User: The target is a DUF4242 domain-containing protein from Actinomycetes: MPRMVITHDVVEIERWLKGKDERAAALGAVGSDVTDFVAADGSTRIAVSATIHDRAALQALIDAPPPEVLAQMESHGVVPPLTVYVEQ
The starting design is an antibody Fv: VH: QVQLVQSGAEVKKPGASVKVSCKASGYNFYDIASHWVRQAPGQGLEWMGRIYIYYGAAKYAPRLQDRVTMTRDTSTSTVYMELSSLRSEDTAVYYCARLIFQRDSPEKSSFYWGQGTTVTVSS VL: DVVMTQSPLSLPVTLGQPASISCKSSQSYVDSDGSSYLNWFQQRPGQSPRRLIYKVSNRASGVPDRFSGSGSGTDFTLKISRVEAEDVGVYYCMQDYLSPWTFGQGTRLEIK

Here is the predicted structure of the unmutated complex.
């Protein structure tokens, strides 16, 4: 199963990092092994890597998040758009 | 610095509609979400709803959901709140409160409030 | 809806003295990490509201350290260690976890 990396900006790194368990739970239906990364340059850019079991479901989640996911994204300070990279 | 400017005061008759705008201006910022909050004379604050700007997805307070519509125009960084079937109890100051991200100055990323728009509903 | 109940509703305070405002919610609203999404707003006369405190105890940028928030579960408190003349206004607690967002009815702080 391919690994995928999702990148986007966040309002504040510490606020976003507090949401790790919620993100892993939200992605649990479509993937596993969720790992968070912050930019080494100290910027507000982040990455999330995961092994994705259902790529189409992930893309649907990103393109049209359900209301509870939108509320979580707002709470964690997520700044769209989200960019997806796929392991080749 | 990001500034929010709302449209001007309005006087409406019962049964009419009002559409209030809230424009964000500044350099190198992103709109994340816009909330609308109103305050009737001498009263507290009432949350009306929120639009998540990137997706255009709105969620409304249940007691207003059949009369309120929130939209956005991303090309002008403007959000709109339209309230229909106005009643005298809709007389209030209407505030937009927008979550703004500034990549080059992350410490300035925060909720910004517009100056408020007074809507008076009288016959 | 989560009902937020503030006390007192009117709070006359002598300059330089502490002030304390209580906010009680009708139900607990913690996320999966145990955090409560309780905010405090200040509205000075004739002005738009501004956020003082988010997530119970975190001061927003530019808010003086004489303001502090605390609490858990359904009981929350805003404290001002030494009231200054500029602190006159109405203070609101607000939860932004469960839809709809709900505010307390407000506490009017005045200098006596």
């Amino acid at each position: 199963m391919p690994r995928m990396v999702i990148t986007h900006d966040v309002v504040e790194i510490e606020r976003w990092l507090k949401g790790k368990d919620e993100r892993a739970a939200a992605l649990g239906a479509v993937g596993s092994d969720v790992t968070d990364f912050v930019a080494a340059d100290g910027s507000t850019r982040i990455a999330v890597s995961a092994t994705i079991h259902d790529r189409a479901a992930l893309q649907a989640l990103i393109d049209a998040p359900p209301p509870e996911v939108l509320a979580q994204m707002e709470s964690h300070g997520v700044v769209p758009p989200l960019t997806v990279y796929v392991e080749q | 610095q990001v500034q929010l400017v709302q449209s001007g005061a309005e006087v409406k008759k019962p049964g009419a509609s009002v559409k209030v705008s809230c424009k964000a201006s500044g350099y190198n910022f992103y709109d994340i979400a816009s909330h609308w909050v109103r305050q009737a004379p001498g009263q507290g604050l009432e949350w009306m709803g929120r639009i998540y700007i990137y997706y255009g997805a709105a969620k409304y307070a249940p007691r207003l959901q059949d009369r309120v519509t929130m939209t956005r125009d991303t090309s002008t960084s403007t959000v709109y709140m339209e309230l229909s079937s106005l009643r005298s109890e809709d007389t209030a100051v209407y505030y937009c409160a927008r979550l703004i991200f500034q990549r080059d100055s992350p410490e300035k990323s925060s909720f910004y409030w517009g100056q408020g728009t007074t809507v008076t509903v009288s016959s | 809806d989560v009902v937020m109940t503030q006390s007192p509703l009117s709070l006359p305070v002598t300059l330089g003295q502490p002030a304390s405002i209580s906010c009680k919610s009708s139900q607990s609203y913690v996320d999966s990490d145990g955090s409560s999404y309780l905010n405090w707003f200040q509205q000075r006369p004739g002005q738009s509201p501004r956020r003082l405190i988010y997530k119970v105890s975190n001061r927003a940028s530019g808010v003086p350290d004489r303001f502090s928030g605390s609490g858990s579960g359904t009981d929350f408190t805003l404290k001002i260690s030494r009231v200054e003349a500029e602190d006159v206004g109405v203070y609101y607690c607000m939860q932004d976890y469960l839809s709809p967002w709900t505010f307390g009815q407000g506490t009017r702080l005045e200098i006596k």
How does it sit on the target?

Advisor: The structures are predicted, and every shift in binding comes from a computational model's assessment of them, not from measurement. Numbering is sequential along each chain.

Heavy-chain Y52, Y54 and Y55 in CDR-H2 cover a largely nonpolar target patch including P65, L70, M73, P80 and P81. Heavy-chain Y30, I32 and F101 gather around target V79, while heavy-chain R50 and R103 form salt bridges with target E74 and D9, respectively. Light-chain Y37 hydrogen-bonds to target S75, and light-chain D31 and D33 lie near the like-charged target E22.

User: What does light-chain Y to D at position 37 do in the first round?

Advisor: Predicted affinity stays about level, so the start remains the working design. In CDR-L1, aspartate gives up the tyrosine's hydrogen bond and packing with target S75, and heavy-chain F101 loses touch with target T44. Those contacts seem to count for little in this pose.

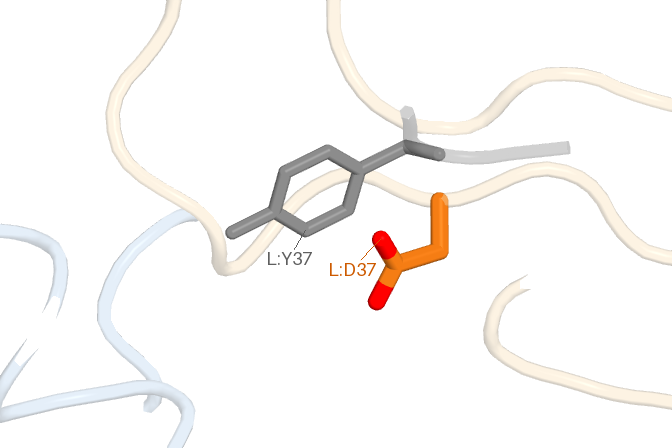
Light-chain Y to D at position 37, with the old binder overlaid on the new pose, the old side chain gray and the new orange; target residues, blue in close-ups, are too distant to appear. In every panel, a dashed line is a polar contact in that particular model; some don't hold up in repeat predictions, and the text doesn't count them.

User: How about heavy-chain Y to L at position 54 with S to K at position 109?

Advisor: The pair is expected to reduce affinity. Heavy-chain Y54 rests against target P80 and P81, while S109 in CDR-H3 only grazes target V11. The variant cannot be placed reliably, so its contacts are unknown, and neither change can be blamed alone.

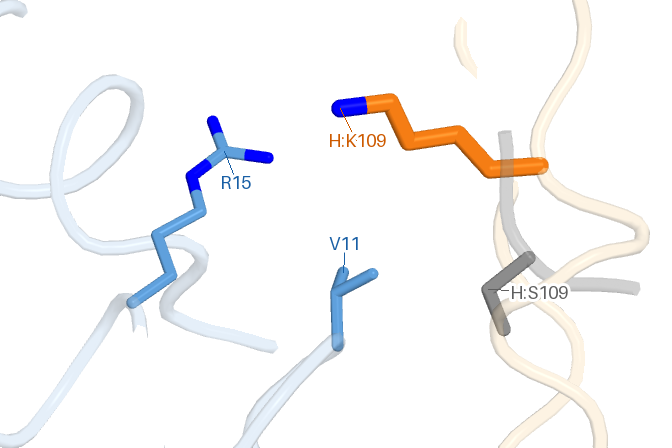
Heavy-chain S to K at position 109, with target V11 and R15.

User: And heavy-chain Y to F at position 54 by itself?

Advisor: Computed binding goes down. Phenylalanine keeps the ring that meets target P80 and P81, so the missing hydroxyl may matter. The tyrosine's contacts don't explain why, and the new pose is uncertain.

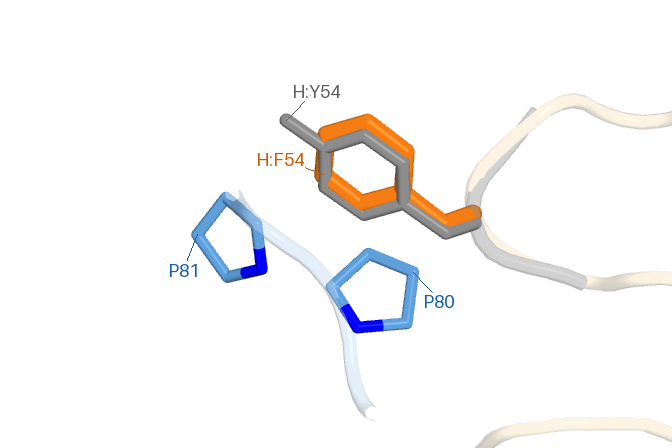
Heavy-chain Y to F at position 54, with target P80 and P81.

User: What about heavy-chain R to Y at position 103?

Advisor: That is expected to hurt. The CDR-H3 arginine pairs with target D9, though it also lies near the positive target R45. No dependable pose emerges for tyrosine, but losing the salt bridge plausibly costs more than relieving the repulsion gains.

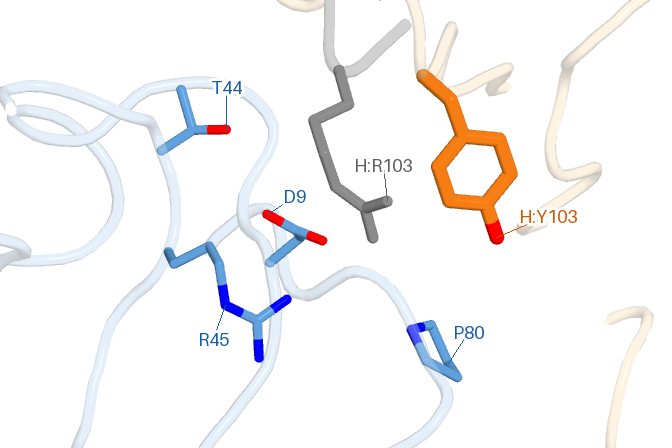
Heavy-chain R to Y at position 103, with target D9, T44, R45 and P80.

User: Suppose heavy-chain F to M at position 101 comes with light-chain D to R at position 31?

Advisor: The variant comes out behind in the prediction. Heavy-chain F101 lies across target D9, V10, V11, T44 and V79, a surface that flexible methionine may cover less well. Light-chain R31 could in principle complement target E22, but the new arrangement is unresolved and the effects cannot be separated.

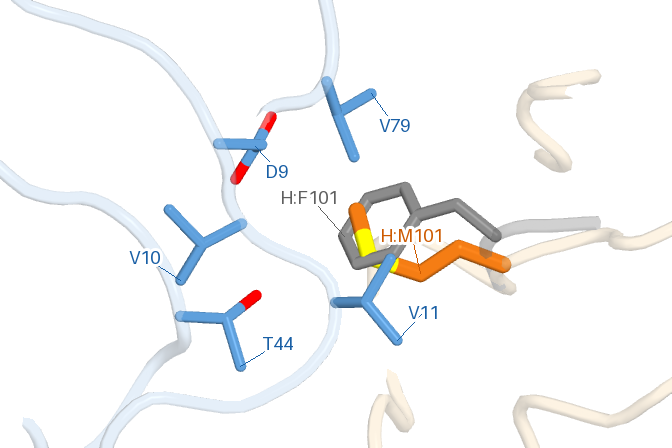
Heavy-chain F to M at position 101, with target D9, V10, V11, T44 and V79.

User: How does heavy-chain Y to D at position 55 fare?

Advisor: Predicted affinity falls. The tyrosine hydrogen-bonds to the backbone of target I62 and nestles against D63, P65, L70 and M73. Aspartate's placement is uncertain, but a short, negative side chain probably suits this greasy patch with an acidic edge poorly.

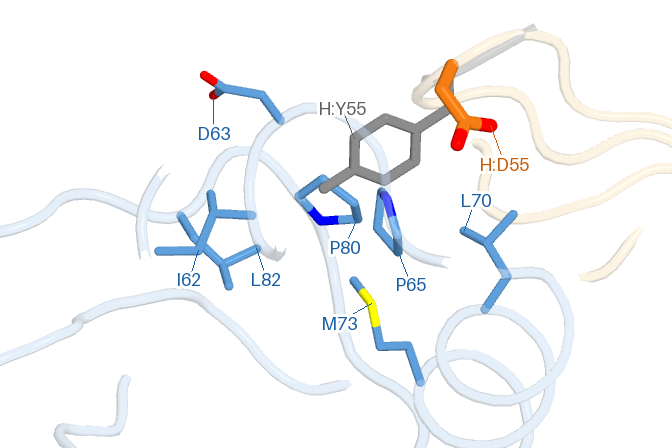
Heavy-chain Y to D at position 55, overlaid on the earlier pose, with target I62, D63, P65, L70, M73, P80 and L82.

User: And heavy-chain Y to Q at position 54 plus Q to N at position 102?

Advisor: Together they are expected to reduce affinity. Heavy-chain Q102 has no lasting target contact, so losing the Y54 ring against the target prolines is the likelier cause. That is tentative, since the changes come together and yield no trustworthy pose.

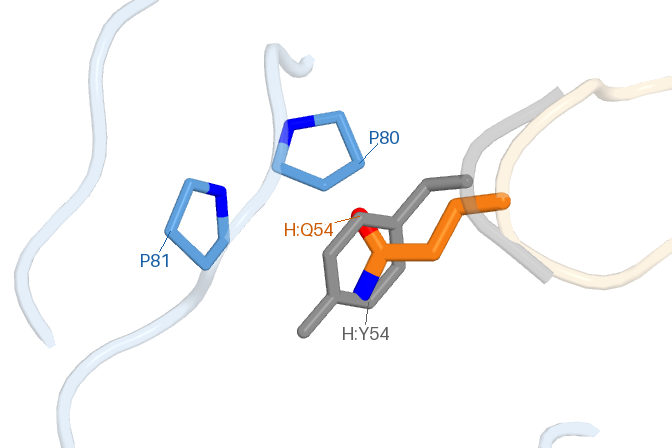
Heavy-chain Y to Q at position 54, with target P80 and P81.

User: What happens with heavy-chain Y to F at position 52?

Advisor: Predicted affinity rises, and this becomes the working design. The ring keeps target L70 and P80, trades E74 for M73 and loses its hydrogen bond to the V78 backbone. Elsewhere, light-chain D33 and K55 gain salt bridges to target K18 and E12, respectively, light-chain S35 hydrogen-bonds to K18, and light-chain D31 escapes the repulsion of target E22. Heavy-chain F101 lets go of target V10 and T44. The benefit may come from this wider resettling more than from the ring itself.

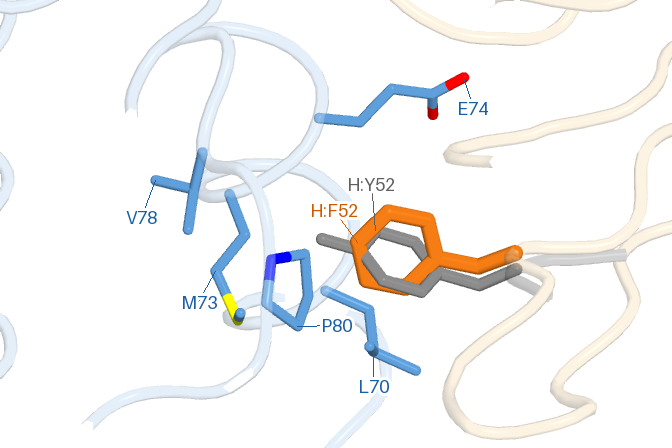
Heavy-chain Y to F at position 52, with target L70, M73, E74, V78 and P80.

User: From there, what does heavy-chain Y to I at position 30 do?

Advisor: It is expected to help, and it carries forward. In the working design this CDR-H1 tyrosine only brushes target V79, whereas isoleucine settles against it. A compact, branched hydrophobe seems to fit the valine better.

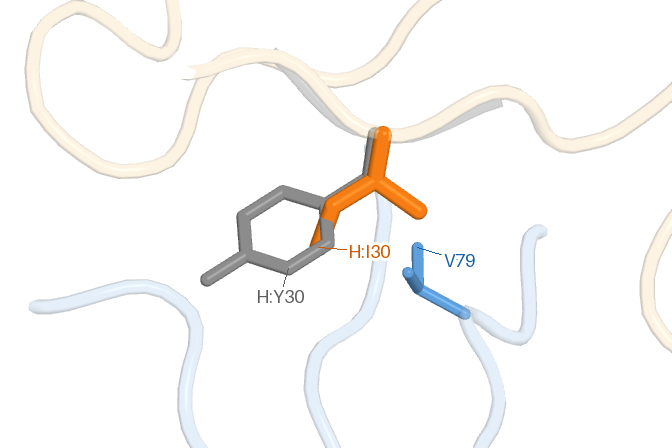
Heavy-chain Y to I at position 30, with target V79.

User: How about heavy-chain Y to W at position 55 with light-chain G to A at position 34?

Advisor: Computed binding goes up, and both join the working design. Tryptophan preserves the hydrogen bond to the target I62 backbone and the packing against P65, L70, M73 and P80. Light-chain position 34 has no steady partner before or after. Light-chain S99 gains a backbone hydrogen bond to target E74, heavy-chain F52 shifts from target M73 and P80 to E74, and heavy-chain R50 loses its packing there. The larger ring may fill the patch better, though this round isolates neither change.

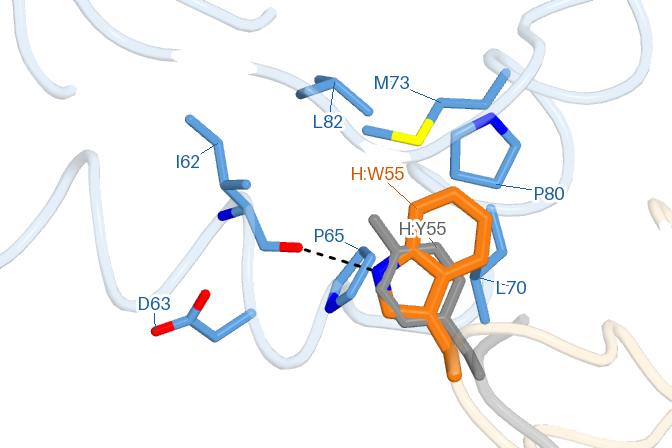
Heavy-chain Y to W at position 55, with target I62, D63, P65, L70, M73, P80 and L82.

User: And heavy-chain A to M at position 57 with light-chain Y to M at position 97?

Advisor: This pair comes out behind in the prediction and is dropped. Heavy-chain M57 reaches target A64 and L70, where alanine hardly meets L70. However, light-chain Y97 in CDR-L3 packs and hydrogen-bonds with target R15 and S75, and its replacement merely skims S75. Light-chain L98 and S99 also lose contacts around target E74 and S75. The loosened loop probably outweighs the added packing.

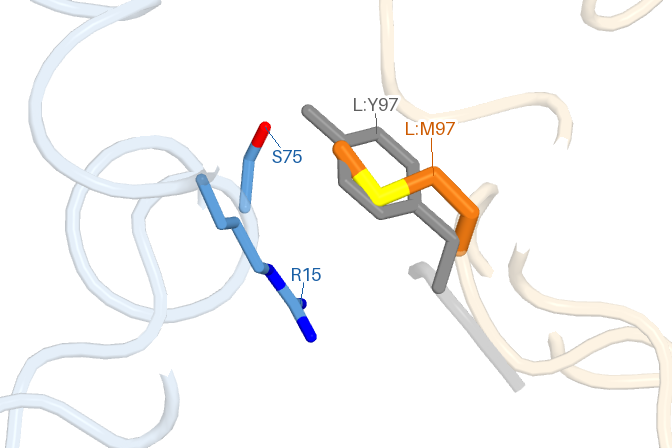
Light-chain Y to M at position 97, with target R15 and S75.

User: What about heavy-chain F to Y at position 52 with light-chain L to P at position 98?

Advisor: Computed binding is essentially unchanged, so the working design stands. Either ring meets target L70 and E74, while proline forfeits the leucine's packing against target E74 and S75. The hydroxyl may matter little in this background, or the changes may offset each other.

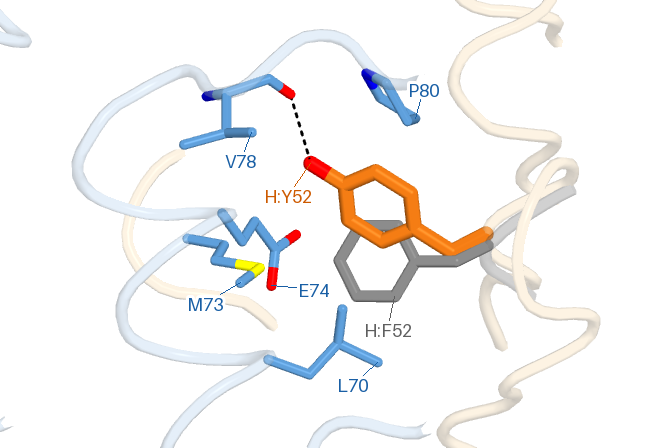
Heavy-chain F to Y at position 52, with target L70, M73, E74, V78 and P80.

User: Suppose heavy-chain R to Y at position 103 is combined with light-chain D to T at position 33?

Advisor: Predicted affinity falls sharply. The arginine forms a salt bridge with target D9, and the aspartate with target K18. Neutral replacements can sustain neither, which plausibly explains the drop, although the variant has no reliable pose to confirm it.

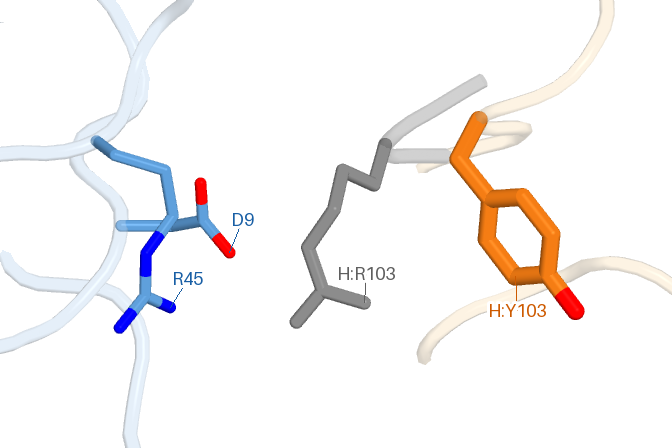
Heavy-chain R to Y at position 103, overlaid on the earlier pose, with target D9 and R45.

User: How does heavy-chain F to I at position 111 fare?

Advisor: It is expected to enhance affinity and enters the working design. Neither residue makes steady contact with the target, so the contacts don't explain the gain. An indirect effect on the shape of CDR-H3 is possible.

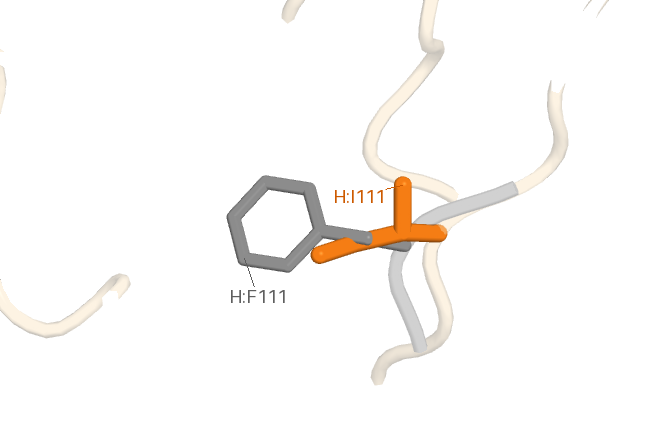
Heavy-chain F to I at position 111, with no target residue near enough to draw.

User: And light-chain Y to R at position 37?

Advisor: That is expected to hurt badly. The tyrosine now hydrogen-bonds to target E12 and leans on R15. Arginine puts a positive charge beside R15, and light-chain Y97 loses its hold on that residue, although heavy-chain P106 gains contact with target T44. Repulsion is the likely cause. The aspartate tolerated here earlier carries the opposite charge and belongs to a design with different contacts.

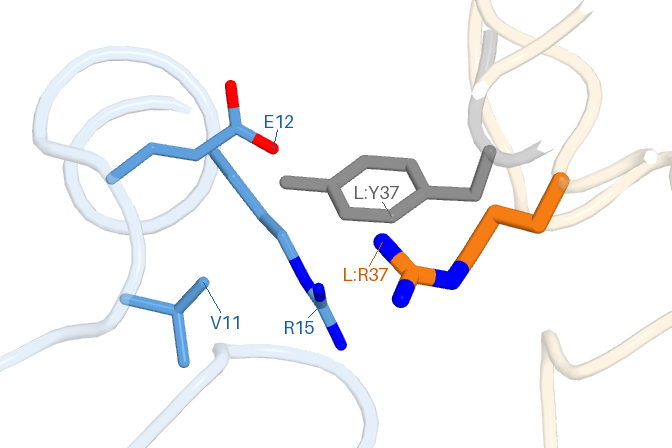
Light-chain Y to R at position 37, with target V11, E12 and R15.

User: What about heavy-chain I to F at position 30 with R to N at position 103?

Advisor: Computed binding goes down steeply. The pair replaces the isoleucine against target V79 and removes the charge that pairs with target D9, leaving the pose uncertain. The lost salt bridge fits the other results at heavy-chain position 103, but the bulkier ring may contribute.

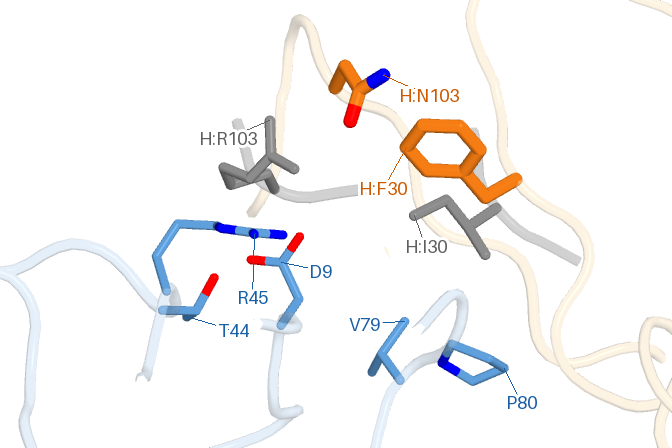
Heavy-chain R to N at position 103 and I to F at position 30, overlaid on the earlier pose, with target D9, T44, R45, V79 and P80.

User: Which design leads overall?

Advisor: It combines heavy-chain I30, F52, W55 and I111 with light-chain A34, and comes out far ahead of the start in the prediction, with a confidently modelled interface. Its sequence is: VH: QVQLVQSGAEVKKPGASVKVSCKASGYNFIDIASHWVRQAPGQGLEWMGRIFIYWGAAKYAPRLQDRVTMTRDTSTSTVYMELSSLRSEDTAVYYCARLIFQRDSPEKSSIYWGQGTTVTVSS VL: DVVMTQSPLSLPVTLGQPASISCKSSQSYVDSDASSYLNWFQQRPGQSPRRLIYKVSNRASGVPDRFSGSGSGTDFTLKISRVEAEDVGVYYCMQDYLSPWTFGQGTRLEIK

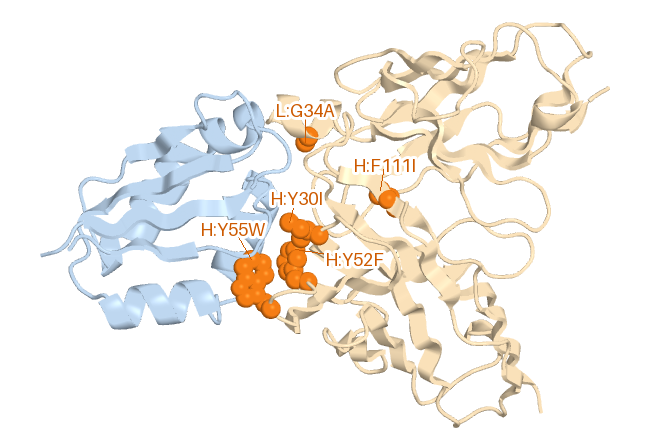
The whole final complex, with the target pale blue, the binder pale orange and side chains that differ from the start as orange spheres.

User: So what does this target want from a binder?

Advisor: The predictions favor aromatic heavy-chain residues over the target's nonpolar patch: F52, W55 and Y54, where even phenylalanine falls short. Around target V79 they favor hydrophobic heavy-chain I30, alongside the retained I32 and F101.

They also favor complementary charges: heavy-chain R103 with target D9, heavy-chain R50 with target E74, light-chain D33 with target K18 and light-chain K55 with target E12, though only R103 is varied alone. Light-chain Y37 and Y97 supply rings and hydrogen bonds around target R15. The changes to avoid, by these predictions, are neutralizing heavy-chain R103, stripping the rings from heavy-chain positions 54 and 55, and placing a positive charge beside target R15.